Designing a minibinder against pilus protein PilZ

A helix-borne glutamate, which the starting binder surrounds with aromatic rings and an arginine, marks this site on pilus protein PilZ from Alphaproteobacteria. The binder has 91 residues and meets the target with three helices and a loop.

Target sequence: MASTGKQLYENAAQEDRSAPRERISIPASLRASGGKGYQTVVRDLSMSGFSATAMSRIHPGTYCWLTLPGMESMAAKVIWWDEGMVGCAFENLIAPIIYEDLMVRWRLKGWLGKSEG

Starting binder: SEKEKREALKAKKEAFERVLEALAKMVEVLKKGPKADKKEIEAIRKEMLKYAKKFVRAVAKLKDLKVTEKEAEELAEEIAGRYERAAKANQ

The two are predicted to dock like this:
């Protein structure tokens, strides 16, 4: 298997998804299929999915697109909506290097999502 | 400069590859269960931390972000911790 370490991490990340995680607040844009994009806040982010604020109900099974600051849109599917939050699974796992790059950038507070230049 | 950005991008990718290599080593060592060499585990853990910190600094350089020594260490510990937990979860 190519990239054995990467594959092991991806499998373990999936198995660890129910474990307690540190909450984050990443301003983002979320667009459900058939609708307009709107501003949201990502509260939990993993390689396999995310949770974010959603003021209106979005039906489970709906495709959506998440756009984080300075990144291209990522396709996801709604798994649940409850009490003003939506939980989604990414269609494709975020590559580990991309996930860690994002988490470092967001945590250092100096990064602006407008330009990656 | 464009050269500095290319070098930082290369450093980021290389550091992350080293973290993944350390993860693979950890998985192999942990297969021994209770007989796993604790000194070897600690050496691999330190290797993960070293390269995770190099990754953090390279990311910061690419984006012209300041990083303190404390922040770099904390973020490196978070990254290395995820990989160690991943290795343990796959046993």

All structures and binding effects here are computed, not measured. Every substitution is made in the binder, and each variant is compared with the parent sequence, the best design up to that point.

1. Problem: Phe55 in helix 2 rests against target Ile97, Glu100 and Asp101, while Ala89 in helix 3 grazes target Ala12. If I introduce Phe55 to Val and Ala89 to Arg, does binding go down? Solution: Yes, predicted binding drops sharply, and no reliable pose emerges. Valine may leave the ring's space unfilled, though the two substitutions cannot be separated.

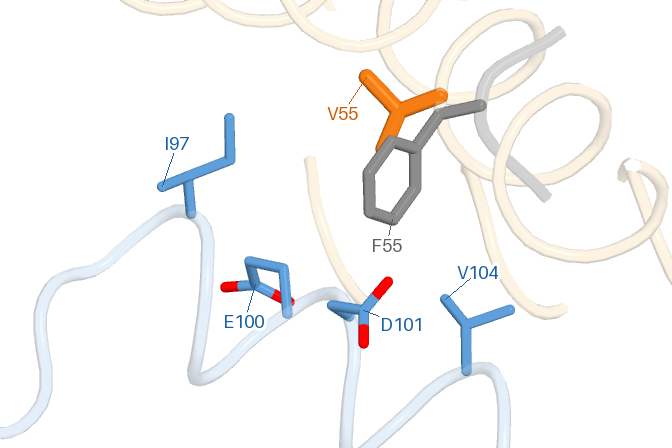
Phe55 to Val, with the old side chain gray, the new one orange, and target Ile97, Glu100, Asp101 and Val104 blue. In every panel, a dashed line is a polar contact in that particular model; only those that persist from model to model count as bonds in the text.

2. Problem: Ala60 in helix 2 just reaches target Leu108. Tyr83 in helix 3 lies against target Tyr9 and Glu100, hydrogen bonding to the latter. Would you expect Ala60 to Thr with Tyr83 to Arg to help the binder engage? Solution: No, they should hinder it severely. The binder cannot be placed with confidence. A flexible, charged arginine may be a poor stand-in for a ring, but Thr60 could also contribute.

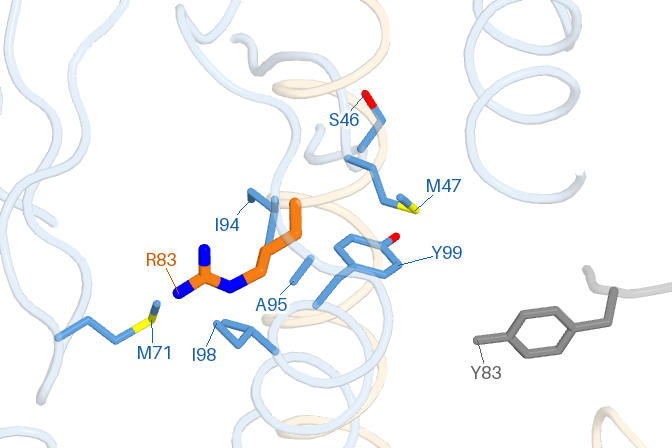
Tyr83 to Arg, with target residues including Ser46, Met47, Ile98 and Tyr99.

3. Problem: Suppose Tyr83 to Phe is introduced alone, removing the hydroxyl that bonds to target Glu100. What happens to binding? Solution: It is predicted to weaken greatly, leaving no trustworthy pose. In this parent sequence, at least, the hydrogen bond may help hold the binder in place.

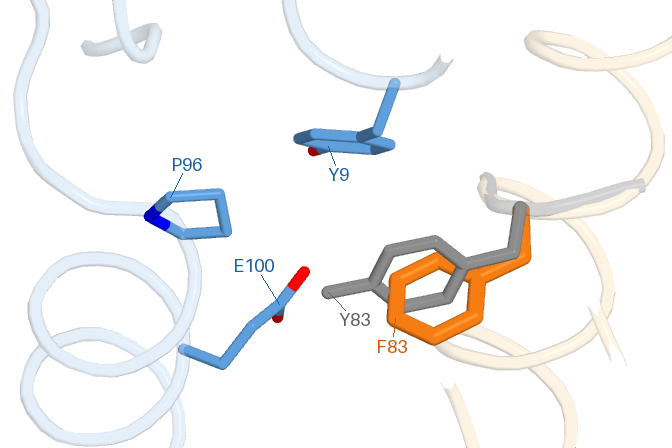
Tyr83 to Phe, with target Tyr9, Pro96 and Glu100.

4. Problem: Val67 in the loop touches target Leu108, and Tyr83 meets target Tyr9 and Glu100. If I introduce Val67 to Ile and Tyr83 to Met, does binding go down? Solution: Yes, computed binding falls steeply, and the binder's placement is uncertain. Methionine offers neither ring nor hydroxyl, a plausible cause, although the larger loop residue is not tested separately.

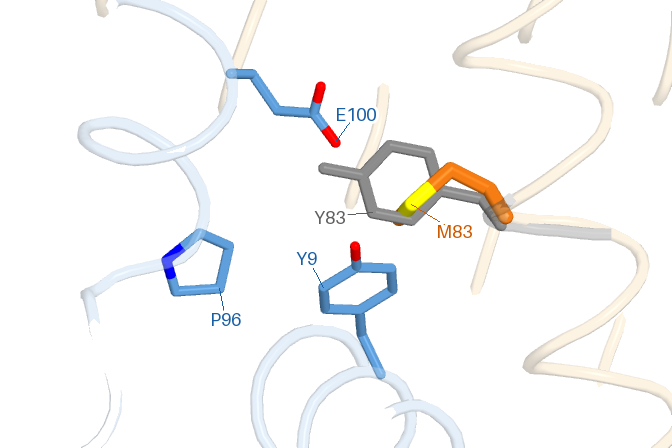
Tyr83 to Met, with target Tyr9, Pro96 and Glu100.

5. Problem: Lys13 in helix 1 brushes target Ile97. Would you expect Lys13 to Ile to help the binder engage? Solution: Yes, it should help, and this variant becomes the parent sequence. Ile13 still only brushes Ile97, but the pose shifts, and binder Leu65 trades target Gly110 for Lys109. The local contacts do not explain the gain.

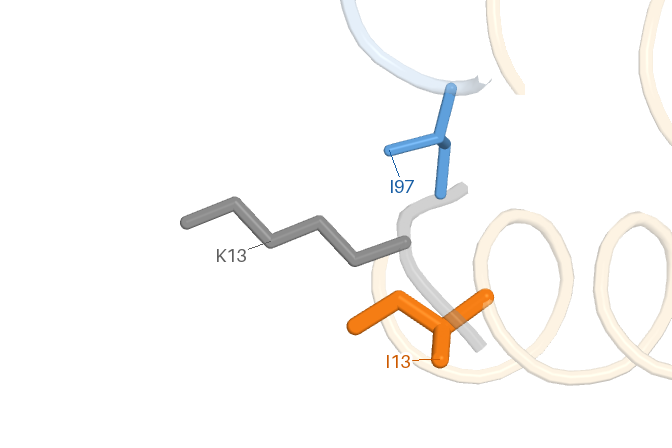
Lys13 to Ile, with target Ile97.

6. Problem: Phe16 in helix 1 covers target Pro96, Ile97 and Glu100. Tyr83 now touches target Met47 and still bonds to Glu100. Suppose Phe16 to Met and Tyr83 to Gln are introduced. What happens to binding? Solution: It is expected to weaken greatly. No dependable pose is found. Removing two rings around Glu100 probably costs packing, though each one's share is unknown.

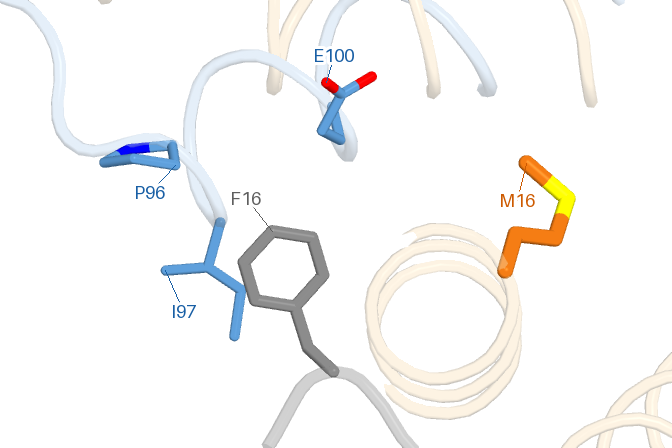
Phe16 to Met, with target Pro96, Ile97 and Glu100.

7. Problem: Arg82 in helix 3 leans on target Tyr99 and forms a salt bridge with Glu100. If I introduce Arg82 to Tyr, does binding go down? Solution: Yes, predicted binding drops. The tyrosine lies against target Tyr9, Asp16 and Arg21 instead, contacts that apparently do not repay the lost charge pair.

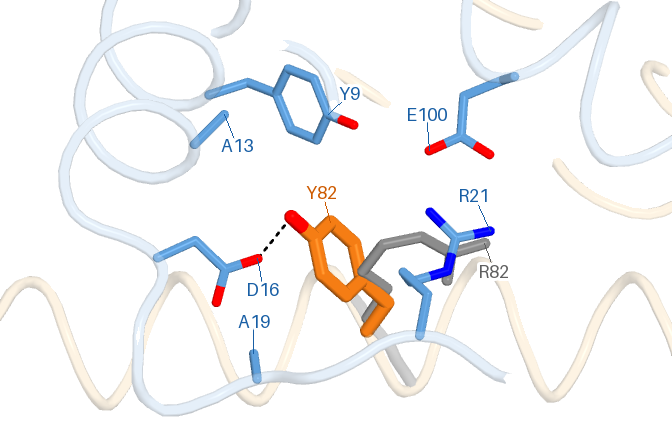
Arg82 to Tyr, with target residues including Tyr9, Asp16, Arg21 and Glu100.

8. Problem: Arg85 in helix 3 skims target Asp16 and Ala19. Would you expect Arg85 to Tyr to help the binder engage? Solution: No, modelled engagement seems unaffected, so Arg85 stays. The tyrosine hydrogen bonds to target Ser18 and rests on Ala19, but such a bond may do little more than replace one to water.

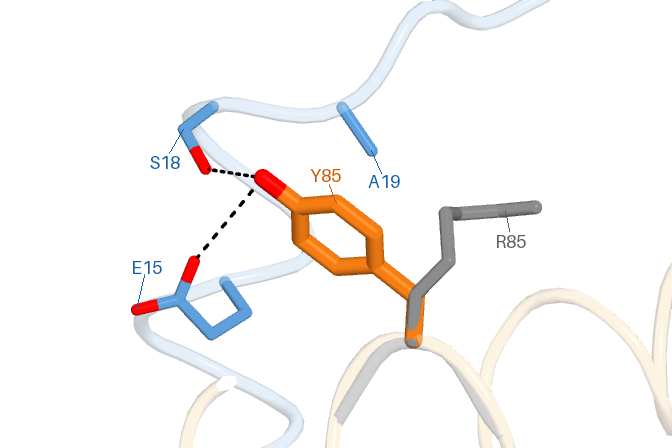
Arg85 to Tyr, with target Glu15, Ser18 and Ala19.

9. Problem: Val59 in helix 2 sits against target Asp101 and Val104. Suppose Val59 to Pro is introduced. What happens to binding? Solution: It is predicted to weaken drastically, with no convincing pose. Proline lacks the backbone hydrogen that a helix needs, so it probably distorts helix 2 where it meets the target.

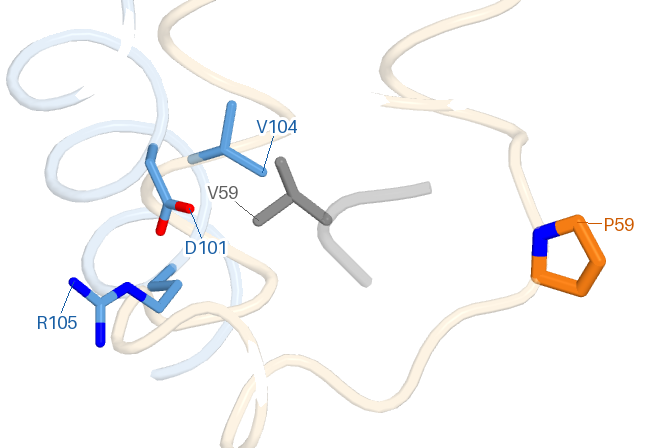
Val59 to Pro, with target Asp101, Val104 and Arg105.

10. Problem: Glu78 in helix 3 forms a salt bridge with target Arg107. If I introduce Glu78 to Met, does binding go down? Solution: No, predicted binding goes up, and this variant becomes the parent sequence. Met78 lies along Arg107, and binder Phe55 gains contact with target Val104. Methionine may suit arginine's hydrocarbon stem, and it removes a negative charge that sits near target Glu22 in the starting pose.

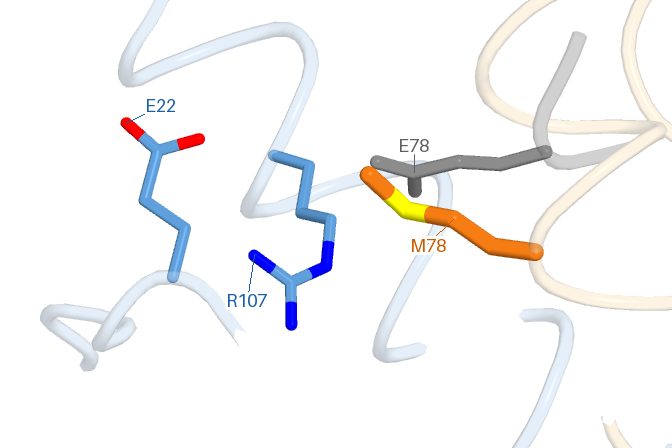
Glu78 to Met, with target Glu22 and Arg107.

11. Problem: Ile13 makes only glancing contact with target Ile97. Would you expect Ile13 to Glu to help the binder engage? Solution: No, computed engagement seems unaffected, and the parent sequence stands. Glu13 is just as marginal a contact, while binder Ala86 and Ala89 lose touch with target Ala12 and Glu15, respectively. Position 13 apparently need not be hydrophobic.

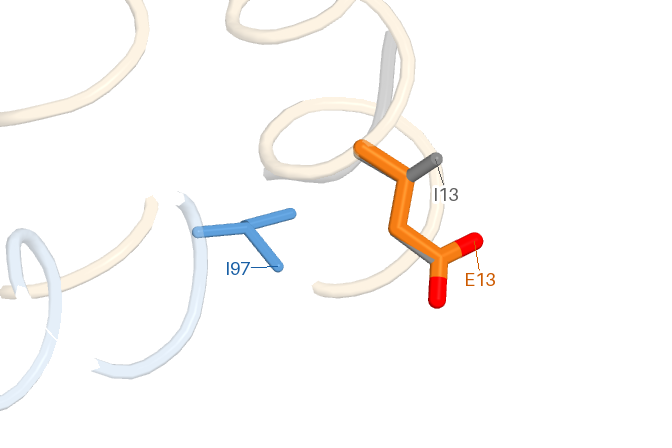
Ile13 to Glu, with target Ile97.

12. Problem: Leu49 in helix 2 has no lasting contact with the target. Suppose Leu49 to Phe is introduced. What happens to binding? Solution: Little change is predicted, and Leu49 stays. The ring finds no steady partner on the target either, which probably explains the indifference.

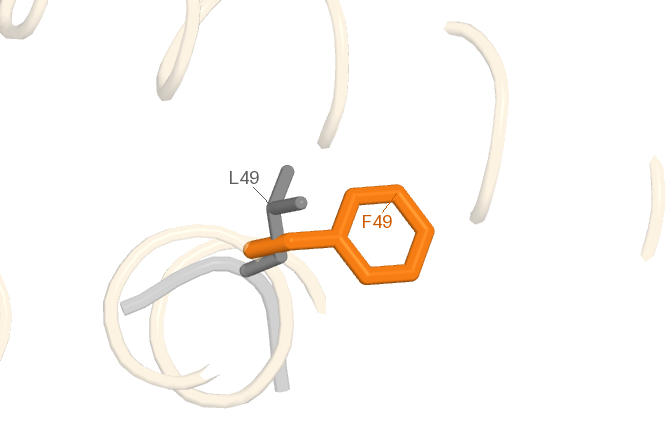
Leu49 to Phe, with no target residue near enough to draw.

13. Problem: Leu23 in helix 1 touches target Leu8, and Ala86 in helix 3 touches target Asn11 and Ala12. If I introduce Leu23 to Val and Ala86 to Ser, does binding go down? Solution: No, predicted binding holds steady, and neither is kept. Those contacts persist, and Ser86 adds hydrogen bonds to the backbone of Leu8 and Ala12. The cost of taking its hydroxyl out of water, or the smaller valine, may offset any benefit.

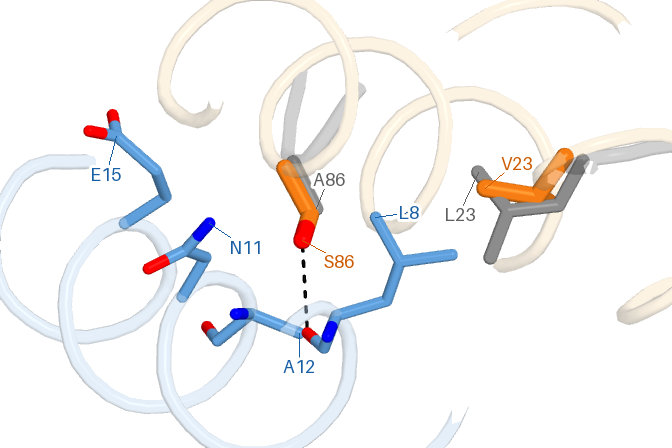
Ala86 to Ser and Leu23 to Val, with target Leu8, Asn11, Ala12 and Glu15.

14. Problem: Lys66 in the loop grazes target Leu108 and Leu112, while Leu75 in helix 3 nestles among target Arg107, Leu108 and Trp111. Would you expect Lys66 to Ile with Leu75 to Tyr to help the binder engage? Solution: No, they should hinder it severely. No reliable complex emerges. Tyrosine may be too bulky for the leucine's niche, though Ile66 cannot be cleared of blame.

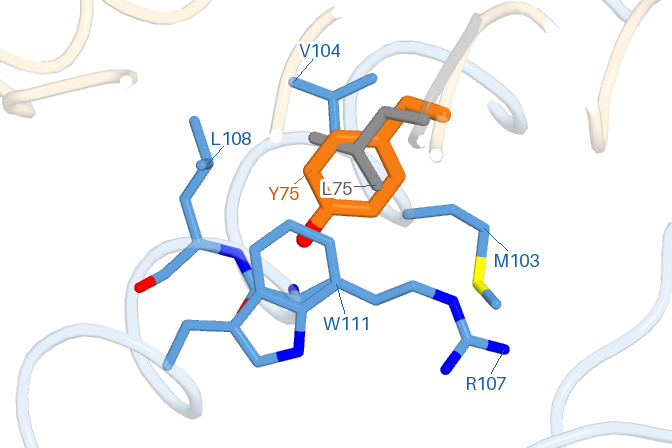
Leu75 to Tyr, with target Met103, Val104, Arg107, Leu108 and Trp111.

15. Problem: Glu28 in helix 1 has no steady target partner, and Lys66 lightly touches target Leu108 and Leu112. Suppose Glu28 to Lys and Lys66 to Tyr are introduced. What happens to binding? Solution: Hardly any change is expected, and neither is carried forward. Lys28 remains without a partner and Tyr66 only skims Leu108, so both seem too peripheral to matter much.

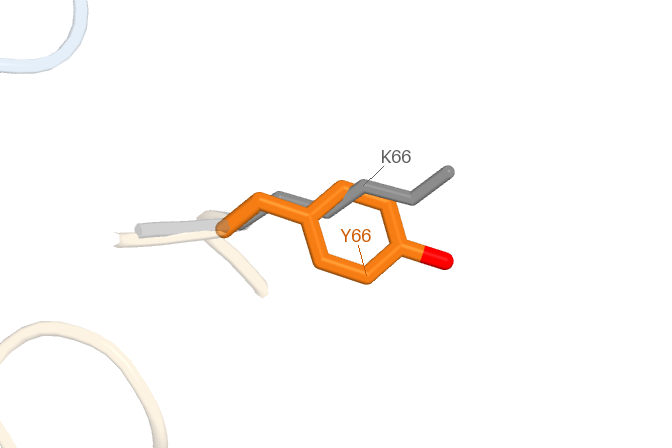
Lys66 to Tyr, with no target residue near enough to draw.

16. Problem: Val59 meets target Asp101 and Val104, and Asn90 in helix 3 meets target Leu8. If I introduce Val59 to His and Asn90 to Phe, does binding go down? Solution: Yes, predicted binding drops sharply. His59 keeps the valine's partners and adds target Arg105, while Phe90 moves to target Asn11. Binder Lys63, Leu65 and Glu71 lose their packing against target Arg105, Lys109 and Leu108, respectively. The larger histidine may wedge this region apart, but Phe90 could share responsibility.

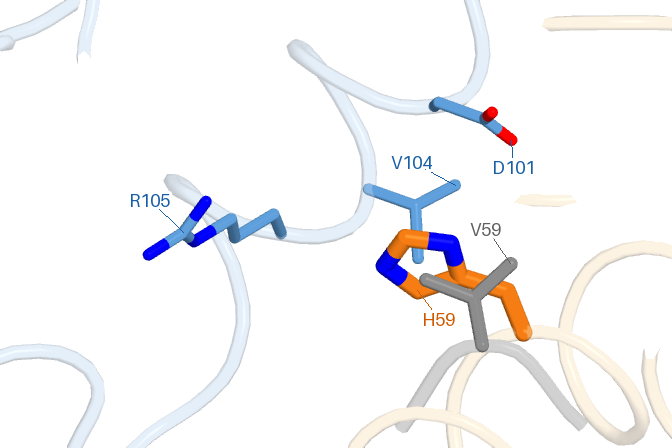
Val59 to His, with target Asp101, Val104 and Arg105.

17. Problem: Ile13 brushes target Ile97, while Tyr83 contacts target Ala12, Met47 and Glu100, hydrogen bonding to the last. Would you expect Ile13 to Glu with Tyr83 to Phe to help the binder engage? Solution: Yes, they should help, and both enter the parent sequence. Glu13 still only brushes Ile97, and Phe83 settles against target Tyr9 and Glu100. Binder Leu20, Leu23 and Arg82 gain target Lys6, Gly5 and Glu22, respectively. Glu13 alone is neutral in variant 11, which points to Phe83 or the pairing. Yet Phe83 fares very badly in variant 3, so the hydroxyl may become dispensable only once position 13, position 78 or both have changed.

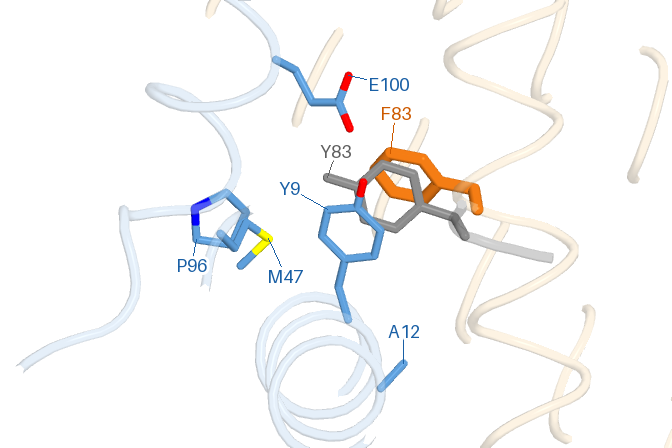
Tyr83 to Phe, with target Tyr9, Ala12, Met47, Pro96 and Glu100.

18. Problem: Ala89 just reaches target Ala12. Suppose Ala89 to Ser is introduced. What happens to binding? Solution: Little change is predicted, and Ala89 stays. Serine makes only faint contact with target Ala12, Glu15 and Asp16, so its hydroxyl probably remains mostly in water.

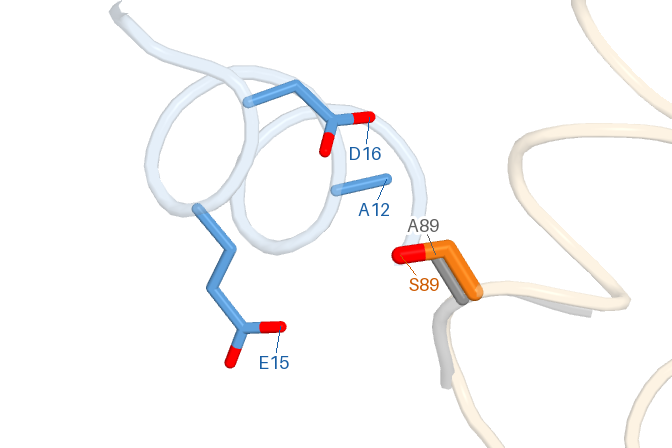
Ala89 to Ser, with target Ala12, Glu15 and Asp16.

19. Problem: Glu17 in helix 1 makes no consistent target contact. If I introduce Glu17 to Phe, does binding go down? Solution: Yes, computed binding falls steeply. Phe17 reaches target Ile24 and the pose shifts. Binder Glu71 loses target Trp111, while target Glu22 loses its packing with binder Arg82 and its salt bridge with Arg85. The new ring may draw the binder away from a better arrangement.

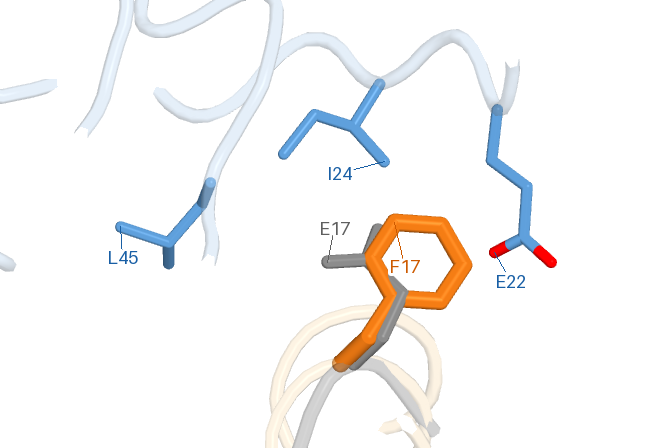
Glu17 to Phe, with target Glu22, Ile24 and Leu45.

The best design overall is variant 17, which differs from the start by Lys13 to Glu, Glu78 to Met and Tyr83 to Phe. Its predicted binding is far better than the starting binder's, and its interface is modelled with confidence.

Final binder: SEKEKREALKAKEEAFERVLEALAKMVEVLKKGPKADKKEIEAIRKEMLKYAKKFVRAVAKLKDLKVTEKEAEELAEMIAGRFERAAKANQ

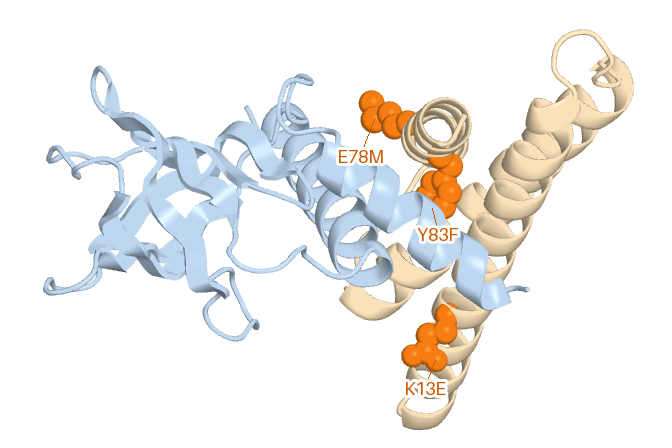
The whole final complex, with the target pale blue, the binder pale orange and the side chains that differ from the start as orange spheres.

What does this target want from a binder? The predictions favor nonpolar packing around target Glu100, supplied by binder Phe16, Phe55, Ile79 and a ring at position 83, where the choice between tyrosine and phenylalanine depends on the rest of the sequence. They also favor binder Arg82, which pairs with target Glu100 and Glu22. In the final model, binder Lys12 pairs with target Asp101 and binder Arg85 with Glu22, while binder Leu20, Leu23 and Val27 cover the target helix bearing Leu8 and Tyr9.

Along the target's stretch from Val104 to Trp111, the predictions favor modest nonpolar side chains: binder Val59, Leu65, Val67 and Leu75, with methionine rather than glutamate at 78. They argue against proline at 59, tyrosine at 82 and phenylalanine at 17. Less certainly, since the evidence comes from paired substitutions, they discourage bulkier residues at 59 and 75 and removal of the rings at 16, 55 and 83.